The starting design was a nanobody against a DUF7674 family protein from Olsenella, seated on a mostly helical face of the target.

Target sequence: MLLEVFRSKESELNEGLLGSFPEIKSEFESYVSWQDGMETGAFLTYGDVFRSHVERALTTGDSVFHERTADFIENLFLTGDDYATSVVYVGVLEGLKADCDNEKVRAFLKPVTRKQFEELVY

Starting nanobody: EVQLVESGGGLVQAGESLRLSCAASGSIFRILEMGWYRQPPGKQREGVAAIYIFDIILYAESVKGRFAISKANAKNTVYLQMNSLRPEDTAVYYCKVEVPHAGYWGQGTQVTVSS

Predicted complex (target, then binder):
């Protein structure tokens, strides 16, 4: 049963992340254990846990993880939810643009996400 | 290394107003969220209102139309204007400031609304 409080959006994003990427669960749980658990801000969990896995997958050439990532974040942009899209934009895309080979990142992104990534000023 | 100072709580009658404020100081280079949460007696802490990056504002449904969140960027201060207060708004109200890598909570301020 979903409650009407706005903290449910952070919990929804965190639950969706773990549902789509169960392999990050151990690191996620360690990260949130000193904070608010599943209510921990999604900017933090997406930025400090999810993005680090995306970056490691780029280093190792894990194309399956990249494809799953591309689908997951494209679907978040397609929801049109301003909060969810800002979490992906700020938590994930900004860091990838700053810290990674941009051609490699652009290559695995889907169309809506790729447009957002290319429009980041760097 | 962010410090939060909350103020503005108290005891009021139903239908009256209160304004809470929370000033953040310390090493602040980017703010992802400034918001207000509350813990009613015997219940879990719940979100009330927040301003996120890009000025995205969210309210709990129970306060929409009655409460207004605002900020003063030059002072790193967030405000909660609480109008048309009800007994069920009685709670300890907490300020939260979220920056990259960390969230900070205020110590809480009591708001009591009598009928």
């Amino acid at each position: 049963m979903l409650l009407e409080v706005f903290r449910s959006k952070e919990s929804e994003l965190n639950e969706g992340l773990l549902g789509s990427f169960p392999e990050i669960k151990s690191e996620f749980e360690s990260y949130v254990s000193w904070q608010d658990g599943m209510e921990t801000g999604a900017f933090l969990t997406y930025g400090d846990v999810f993005r680090s896995h995306v970056e490691r997958a780029l280093t190792t050439g894990d194309s399956v993880f990249h494809e799953r990532t591309a689908d997951f974040i494209e679907n978040l942009f397609l929801t049109g939810d301003d909060y969810a899209t800002s979490v992906v934009y700020v938590g994930v895309l900004e860091g990838l643009k700053a810290d990674c080979d941009n051609e490699k990142v652009r290559a695995f992104l889907k169309p809506v996400t790729r447009k957002q990534f290319e429009e980041l000023v760097y | 290394e962010v410090q939060l100072v909350e103020s503005g709580g108290g005891l009021v009658q139903a239908g009256e107003s209160l304004r809470l404020s929370c000033a953040a100081s310390g090493s602040i280079f980017r703010i992802l969220e400034m918001g207000w949460y509350r813990q009613p007696p015997g219940k879990q802490r719940e979100g009330v209102a927040a301003i996120y990056i890009f000025d995205i504002i969210l309210y709990a449904e129970s306060v929409k139309g009655r409460f207004a969140i605002s900020k003063a960027n030059a002072k790193n201060t967030v405000y909660l204007q609480m109008n048309s207060l009800r007994p069920e708004d009685t709670a300890v109200y907490y300020c939260k400031v979220e920056v990259p890598h960390a969230g900070y909570w205020g110590q809480g301020t009591q708001v009591t609304v009598s009928s």

On the nanobody, numbered sequentially rather than by an antibody scheme, L32, I53 and F54 covered a hydrophobic patch formed by the target's F43, Y89 and V90. Around it, binder R30 and R45 made salt bridges to target E94 and D36, while binder Y52 and H101 hydrogen-bonded to target E10 and D48. All structures and binding changes here were computed, not measured. Mutations always refer to the nanobody, and each mutant was built on and compared with the working design, the best one up to that point.

## Mutant 1: L58M, Y59M, E98Y

The prediction suggested that L58M, Y59M and E98Y left affinity lower. M58 kept the leucine's contact with target K9 and also reached Y83, while position 59 stayed off the interface. In CDR3, Y98 still lay against target L44 and added a hydrogen bond to the G41 backbone. These added contacts did not explain the loss, and the starting design stayed.

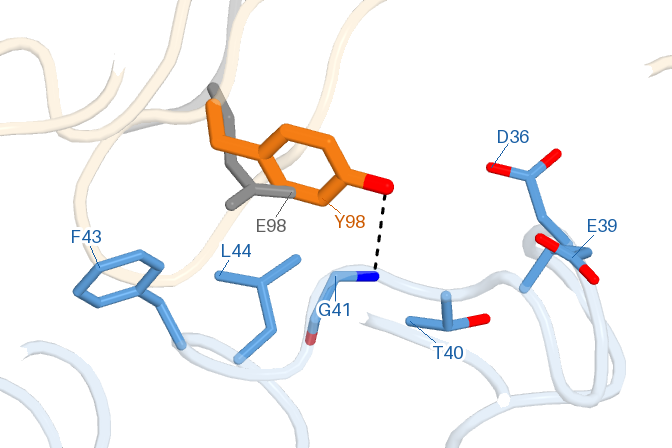
E98Y near target G41 and L44, with the old side chain gray, the new one orange and target residues blue. The close-ups each come from a single predicted structure, whose polar contacts are dashed; the discussion ignores those that don't recur across predictions.

## Mutant 2: E98I, H101R

Once E98I and H101R were in the sequence, predicted affinity was far lower. In CDR3, E98 had rested on target L44 and H101 had hydrogen-bonded to D48. Arginine can pair with aspartate in principle, but this mutant could not be placed reliably, so neither mutation could be singled out.

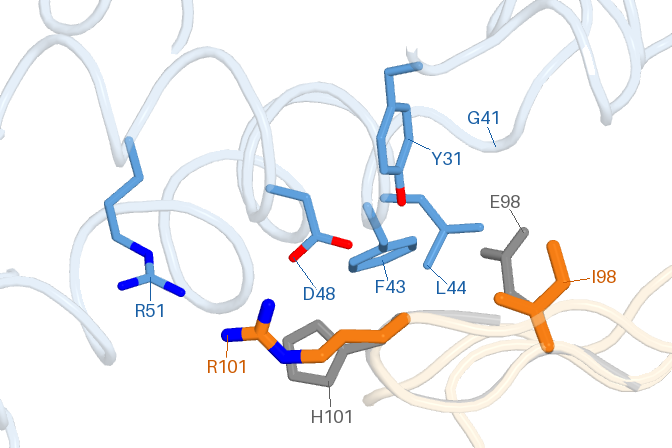
E98I and H101R overlaid on the earlier pose, near target L44, D48 and R51.

## Mutant 3: A102F

With A102F, the prediction was for improved binding. The CDR3 alanine had only grazed target L44. The phenylalanine brushed both L44 and W34, and binder Y52 gained a contact with target F43. The larger ring plausibly covered nonpolar surface beyond a methyl group's reach. This became the working design.

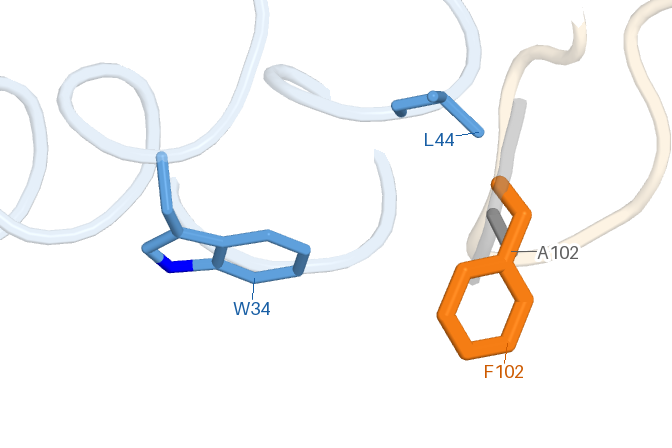
A102F beside target W34 and L44.

## Mutant 4: L32Y, Y52L, I56L

Together, L32Y, Y52L and I56L appeared detrimental to modelled binding. In CDR1, Y32 extended the leucine's coverage of target F43 to L44 and V90, and L56 stayed on target D82. L52 kept target Y83 but gave up F43 and the hydrogen bond to E10. Those losses may have outweighed the wider coverage, with no new polar contact to compensate.

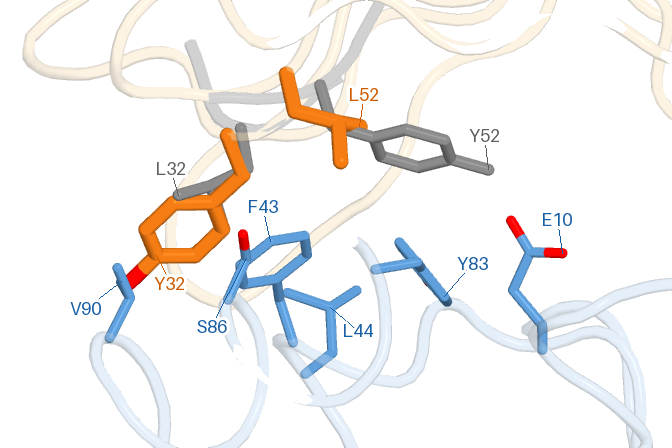
L32Y and Y52L among target E10, F43, Y83 and V90.

## Mutant 5: Y52L, I56Q, E98R

According to the prediction, Y52L, I56Q and E98R made the nanobody much worse at holding the target. They removed the hydroxyl that bonded to target E10, put an amide where isoleucine had met D82, and reversed the charge beside L44. No dependable pose emerged to show which mattered.

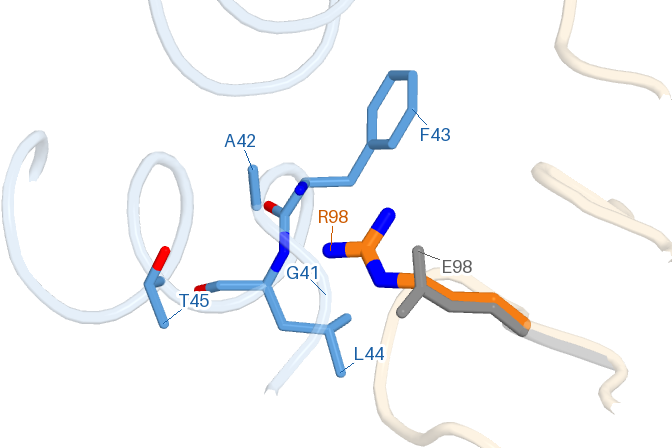
E98R superimposed on the earlier pose, near target G41, F43 and L44.

## Mutant 6: L32Y, I53V, I56L

Following L32Y, I53V and I56L, the nanobody was expected to bind more tightly. Y32 again spanned target F43, L44 and V90. The smaller V53 retained target F43 and V90, and L56 reached Y83 as well as D82. Unlike mutant 4, this one kept Y52 and trimmed position 53, and either difference could have mattered. All three mutations were carried forward.

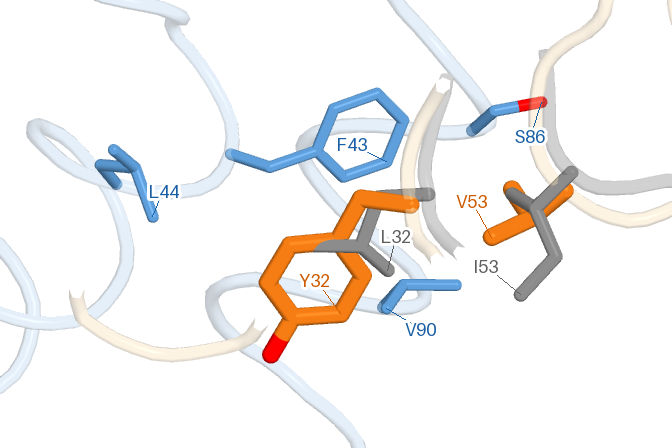
L32Y and I53V against target F43, L44 and V90.

## Mutant 7: Y32H, V53I

It seemed that Y32H and V53I left computed affinity far lower. H32 touched target F43 but no longer L44 or V90, whereas I53 had the same partners as valine. A smaller, more polar ring may have suited this greasy patch poorly, though the histidine was not tested alone.

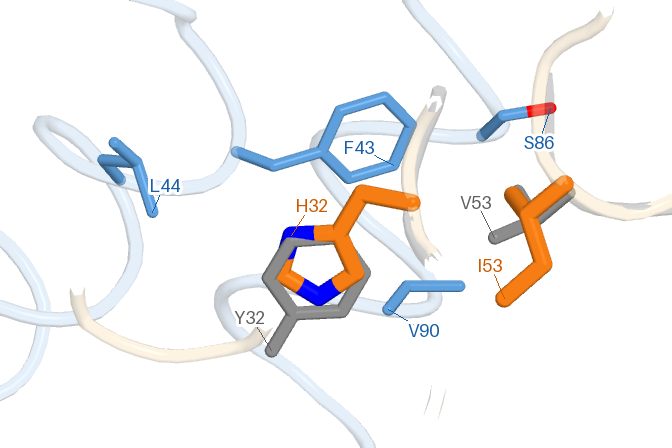
Y32H and V53I with target F43, L44 and V90.

## Mutant 8: Y52W, F102D

With Y52W and F102D in place, predicted affinity fell sharply. W52 kept target F43 and Y83 and reached F6, but hydrogen-bonded to Y83 instead of E10. D102 only skimmed target W34, where phenylalanine had by now settled, and framework W105 lost its hold on target D36. A carboxylate was probably a poor match for W34 and L44, although the bulky tryptophan could also have contributed.

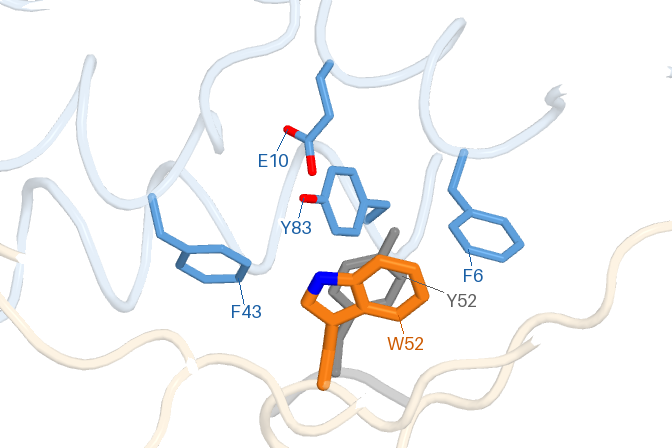
Y52W among target F6, E10, F43 and Y83.

## Mutant 9: Y32I, L58M, F102S

Making Y32I, L58M and F102S was predicted to compromise binding severely. I32 held only F43 of the target's hydrophobic patch, and position 58 moved from target Y83 to F6. S102 lost target W34, and binder W105 again came away from D36. Thinner packing in both CDR1 and CDR3 was a possible cause.

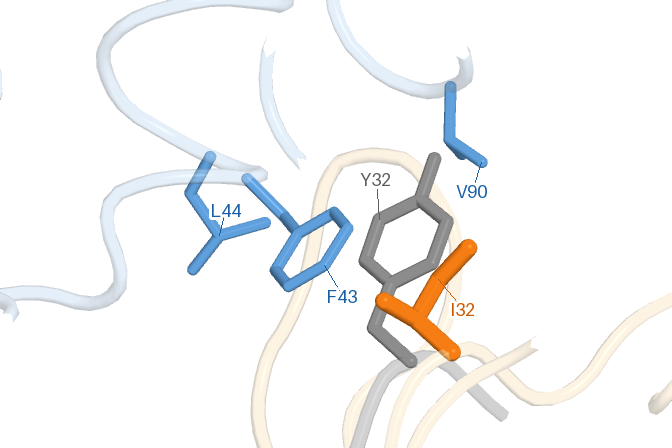
Y32I facing target F43, L44 and V90.

## Mutant 10: F54I, K96R, G103S

F54I, K96R and G103S looked harmful to predicted binding. In CDR3, R96 turned glancing contacts into salt bridges with target E10 and D36, while S103 remained peripheral. However, I54 met target S86 instead of Y89 and V90, and binder R45 ended up near the like-charged target R7. Lost aromatic packing or that repulsion may have outweighed the new bridges.

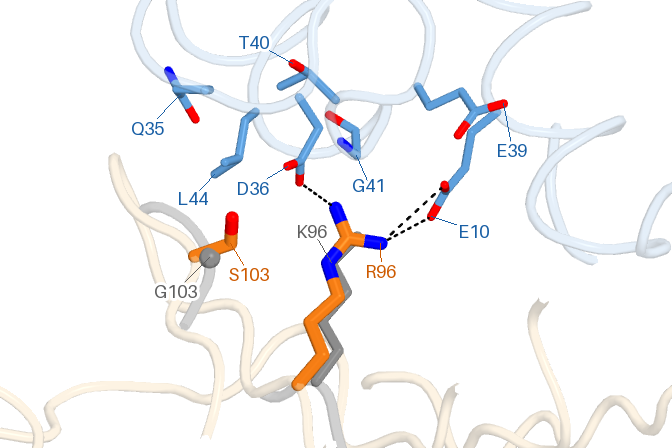
K96R and G103S near target E10, Q35 and D36.

## Mutant 11: F54L, F102D, G103K

By the prediction, F54L, F102D and G103K weakened the nanobody's grip. L54 kept target V90 but lost Y89, and D102 lost W34. K103 gained a salt bridge to target D36, while binder W105 lost its contacts there. Trading aromatic packing for a charge pair apparently did not pay.

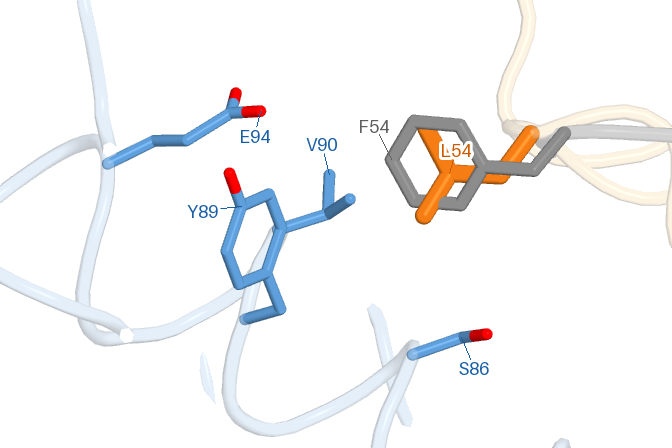
F54L beside target Y89 and V90.

## Mutant 12: Y32I, Y52F, L56Y

After Y32I, Y52F and L56Y, the nanobody was expected to bind far less tightly. The mutations shrank the side chain on the hydrophobic patch, deleted the hydroxyl facing target E10, and added bulk beside D82 and Y83. The resulting pose was too uncertain to interpret.

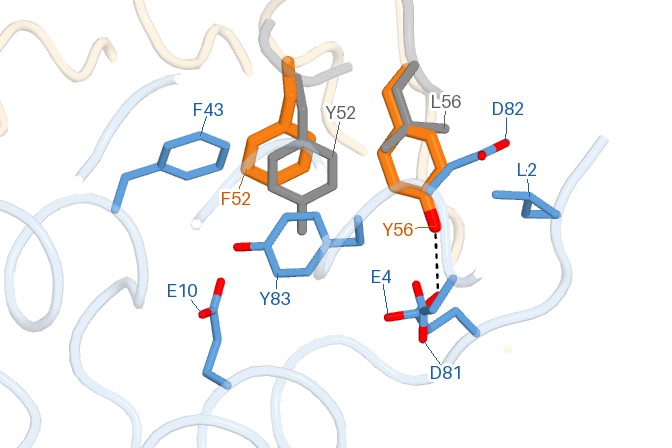
Y52F and L56Y with target E10, F43, D82 and Y83.

## Mutant 13: E98Q

E98Q alone seemed to leave modelled affinity much lower. Glutamine has nearly the shape of glutamate without its charge, and it lay against target L44 just as before. The contacts offered no explanation for so large a drop.

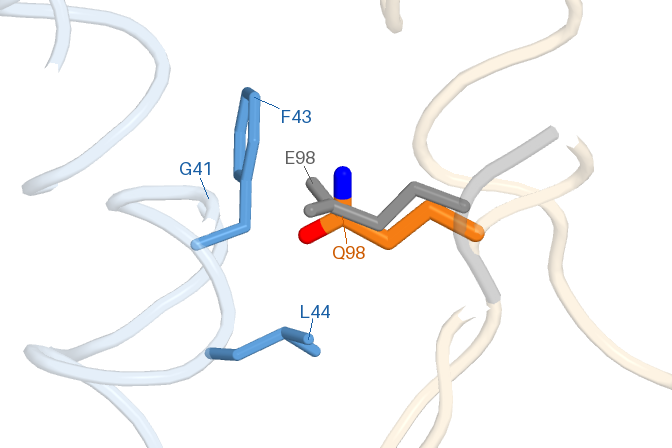
E98Q next to target G41, F43 and L44.

## Mutant 14: R30L, L56K, E98W

Once R30L, L56K and E98W were introduced, computed affinity was far lower. Leucine could not replace R30's salt bridge to target E94, lysine brought charge to a packing position by D82 and Y83, and tryptophan needed more room near L44. Without a trustworthy pose, each remained only a suspect.

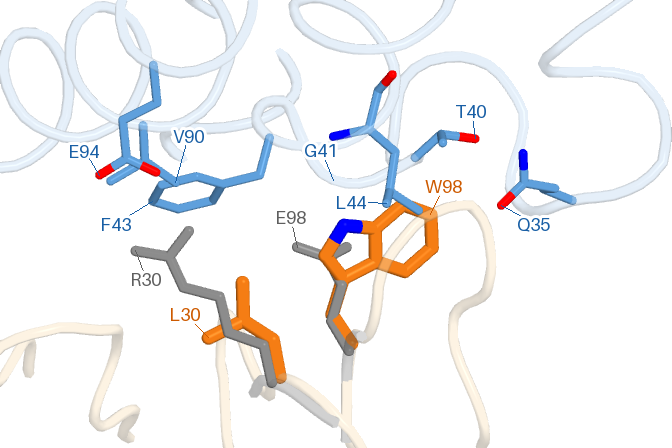
R30L and E98W mapped onto the earlier pose, with target L44, V90 and E94.

## Mutant 15: A50D, Y52L

With A50D and Y52L made, binding was predicted to improve. In CDR2, A50 had lacked a stable partner, but D50 formed a salt bridge with target K9. The pose shifted, and binder E33 and Y37 also engaged that lysine. L52 again kept only target Y83, and binder L56 and Y37 lost their packing on Y83 and F6. The polar network around K9 plausibly repaid the missing bond to E10, though neither mutation was isolated. Both joined the working design.

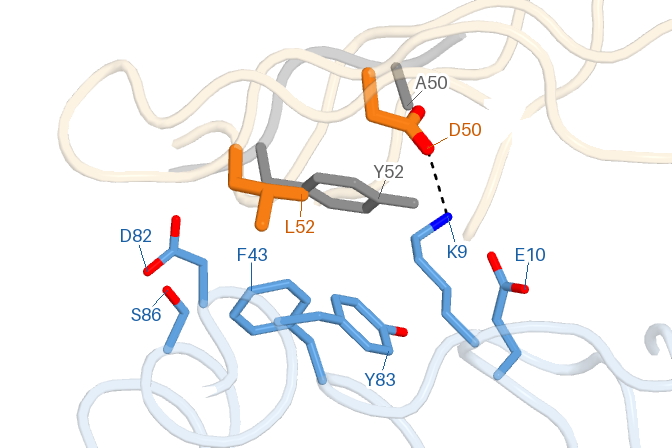
A50D and Y52L near target K9, E10 and Y83.

## Mutant 16: Y32L, E98I, F102A

Y32L, E98I and F102A appeared beneficial to predicted binding. L32 retreated to target F43, A102 gave up W34, and I98 kept L44 but not G41, while binder E33 gained contact with F43. The contacts alone did not account for the gain. Isoleucine may have suited L44 better in the shifted pose, but the two reversions came with it. All three were kept.

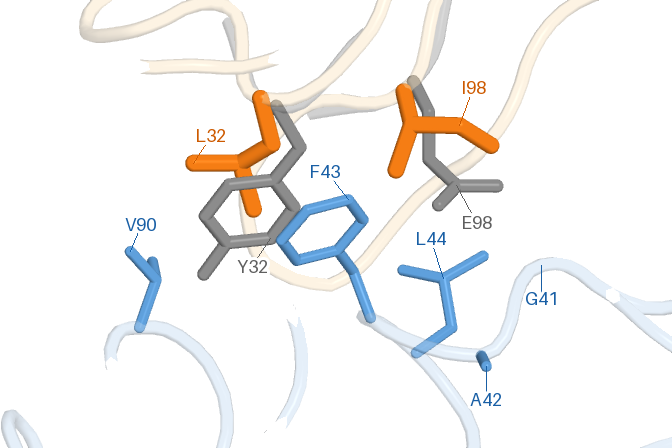
Y32L and E98I around target G41, F43, L44 and V90.

## Mutant 17: D50A, A102D

According to the prediction, D50A and A102D left the nanobody with a much poorer hold. A50 touched target F6 instead of pairing with K9, the pose moved, and binder E33 and Y37 let go of that lysine too. This suggested that D50 had organized the network, although D102, which only grazed target L44, may have shared the blame.

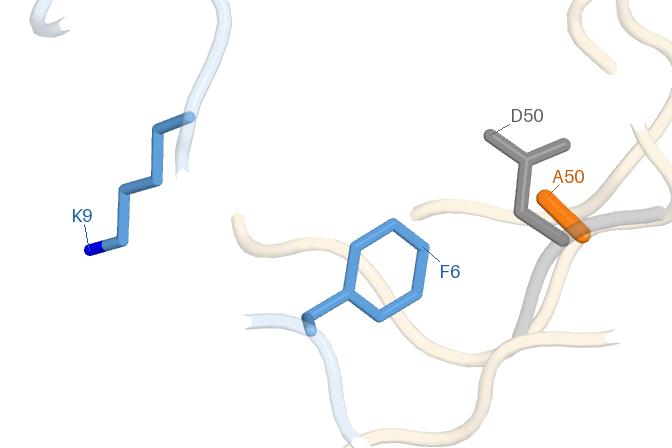
D50A beside target F6 and K9.

## Mutant 18: L32V, K96Q, I98N

Following L32V, K96Q and I98N, expected binding was far weaker. Valine shortened the side chain on target F43, glutamine removed the charge paired with E10, and asparagine put a polar group by L44. No reliable placement was found to separate these effects.

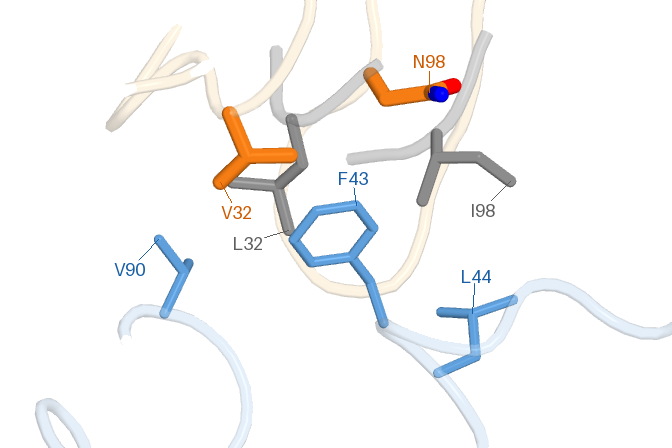
L32V and I98N with target F43, L44 and V90.

## The final design

The best design was mutant 16, predicted to bind far better than the start. Its net mutations were A50D, Y52L, I53V, I56L and E98I.

Final sequence: EVQLVESGGGLVQAGESLRLSCAASGSIFRILEMGWYRQPPGKQREGVADILVFDLILYAESVKGRFAISKANAKNTVYLQMNSLRPEDTAVYYCKVIVPHAGYWGQGTQVTVSS

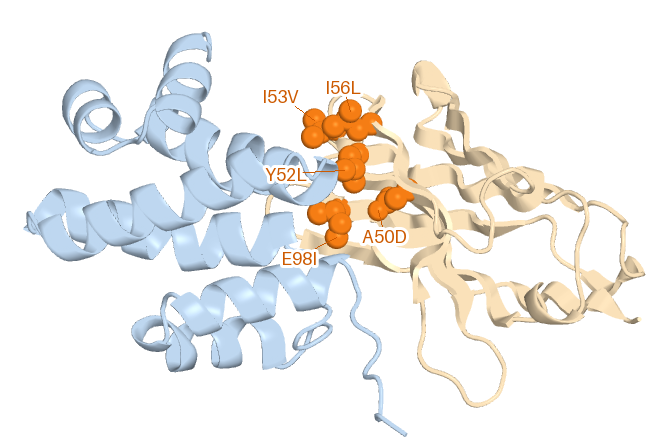
The final complex, with the target pale blue, the nanobody pale orange and side chains that differ from the start as orange spheres.

The predictions favored a nonpolar center: binder L32 and V53 on target F43, an aromatic F54 on Y89 and V90, L52 on Y83, L56 against D82, and I98 on L44. Bigger was not consistently better, since the aromatics at 32 and 102 proved dispensable in the final combination.

Around that center they favored complementary polar groups, especially acidic D50 and E33 with Y37 around target K9. The best design also retained binder R30, R45 and K96 opposite target E94, D36 and E10, and hydrogen bonds from H101 to target D48 and W105 to D36.

The predictions disfavored combinations that replaced F54, put histidine or a beta-branched residue at 32, placed aspartate or serine at 102, or removed Y52 without D50 present. Those warnings all came from grouped mutations. Only E98Q was shown to lower predicted binding on its own, so even a conservative change at that position deserved caution.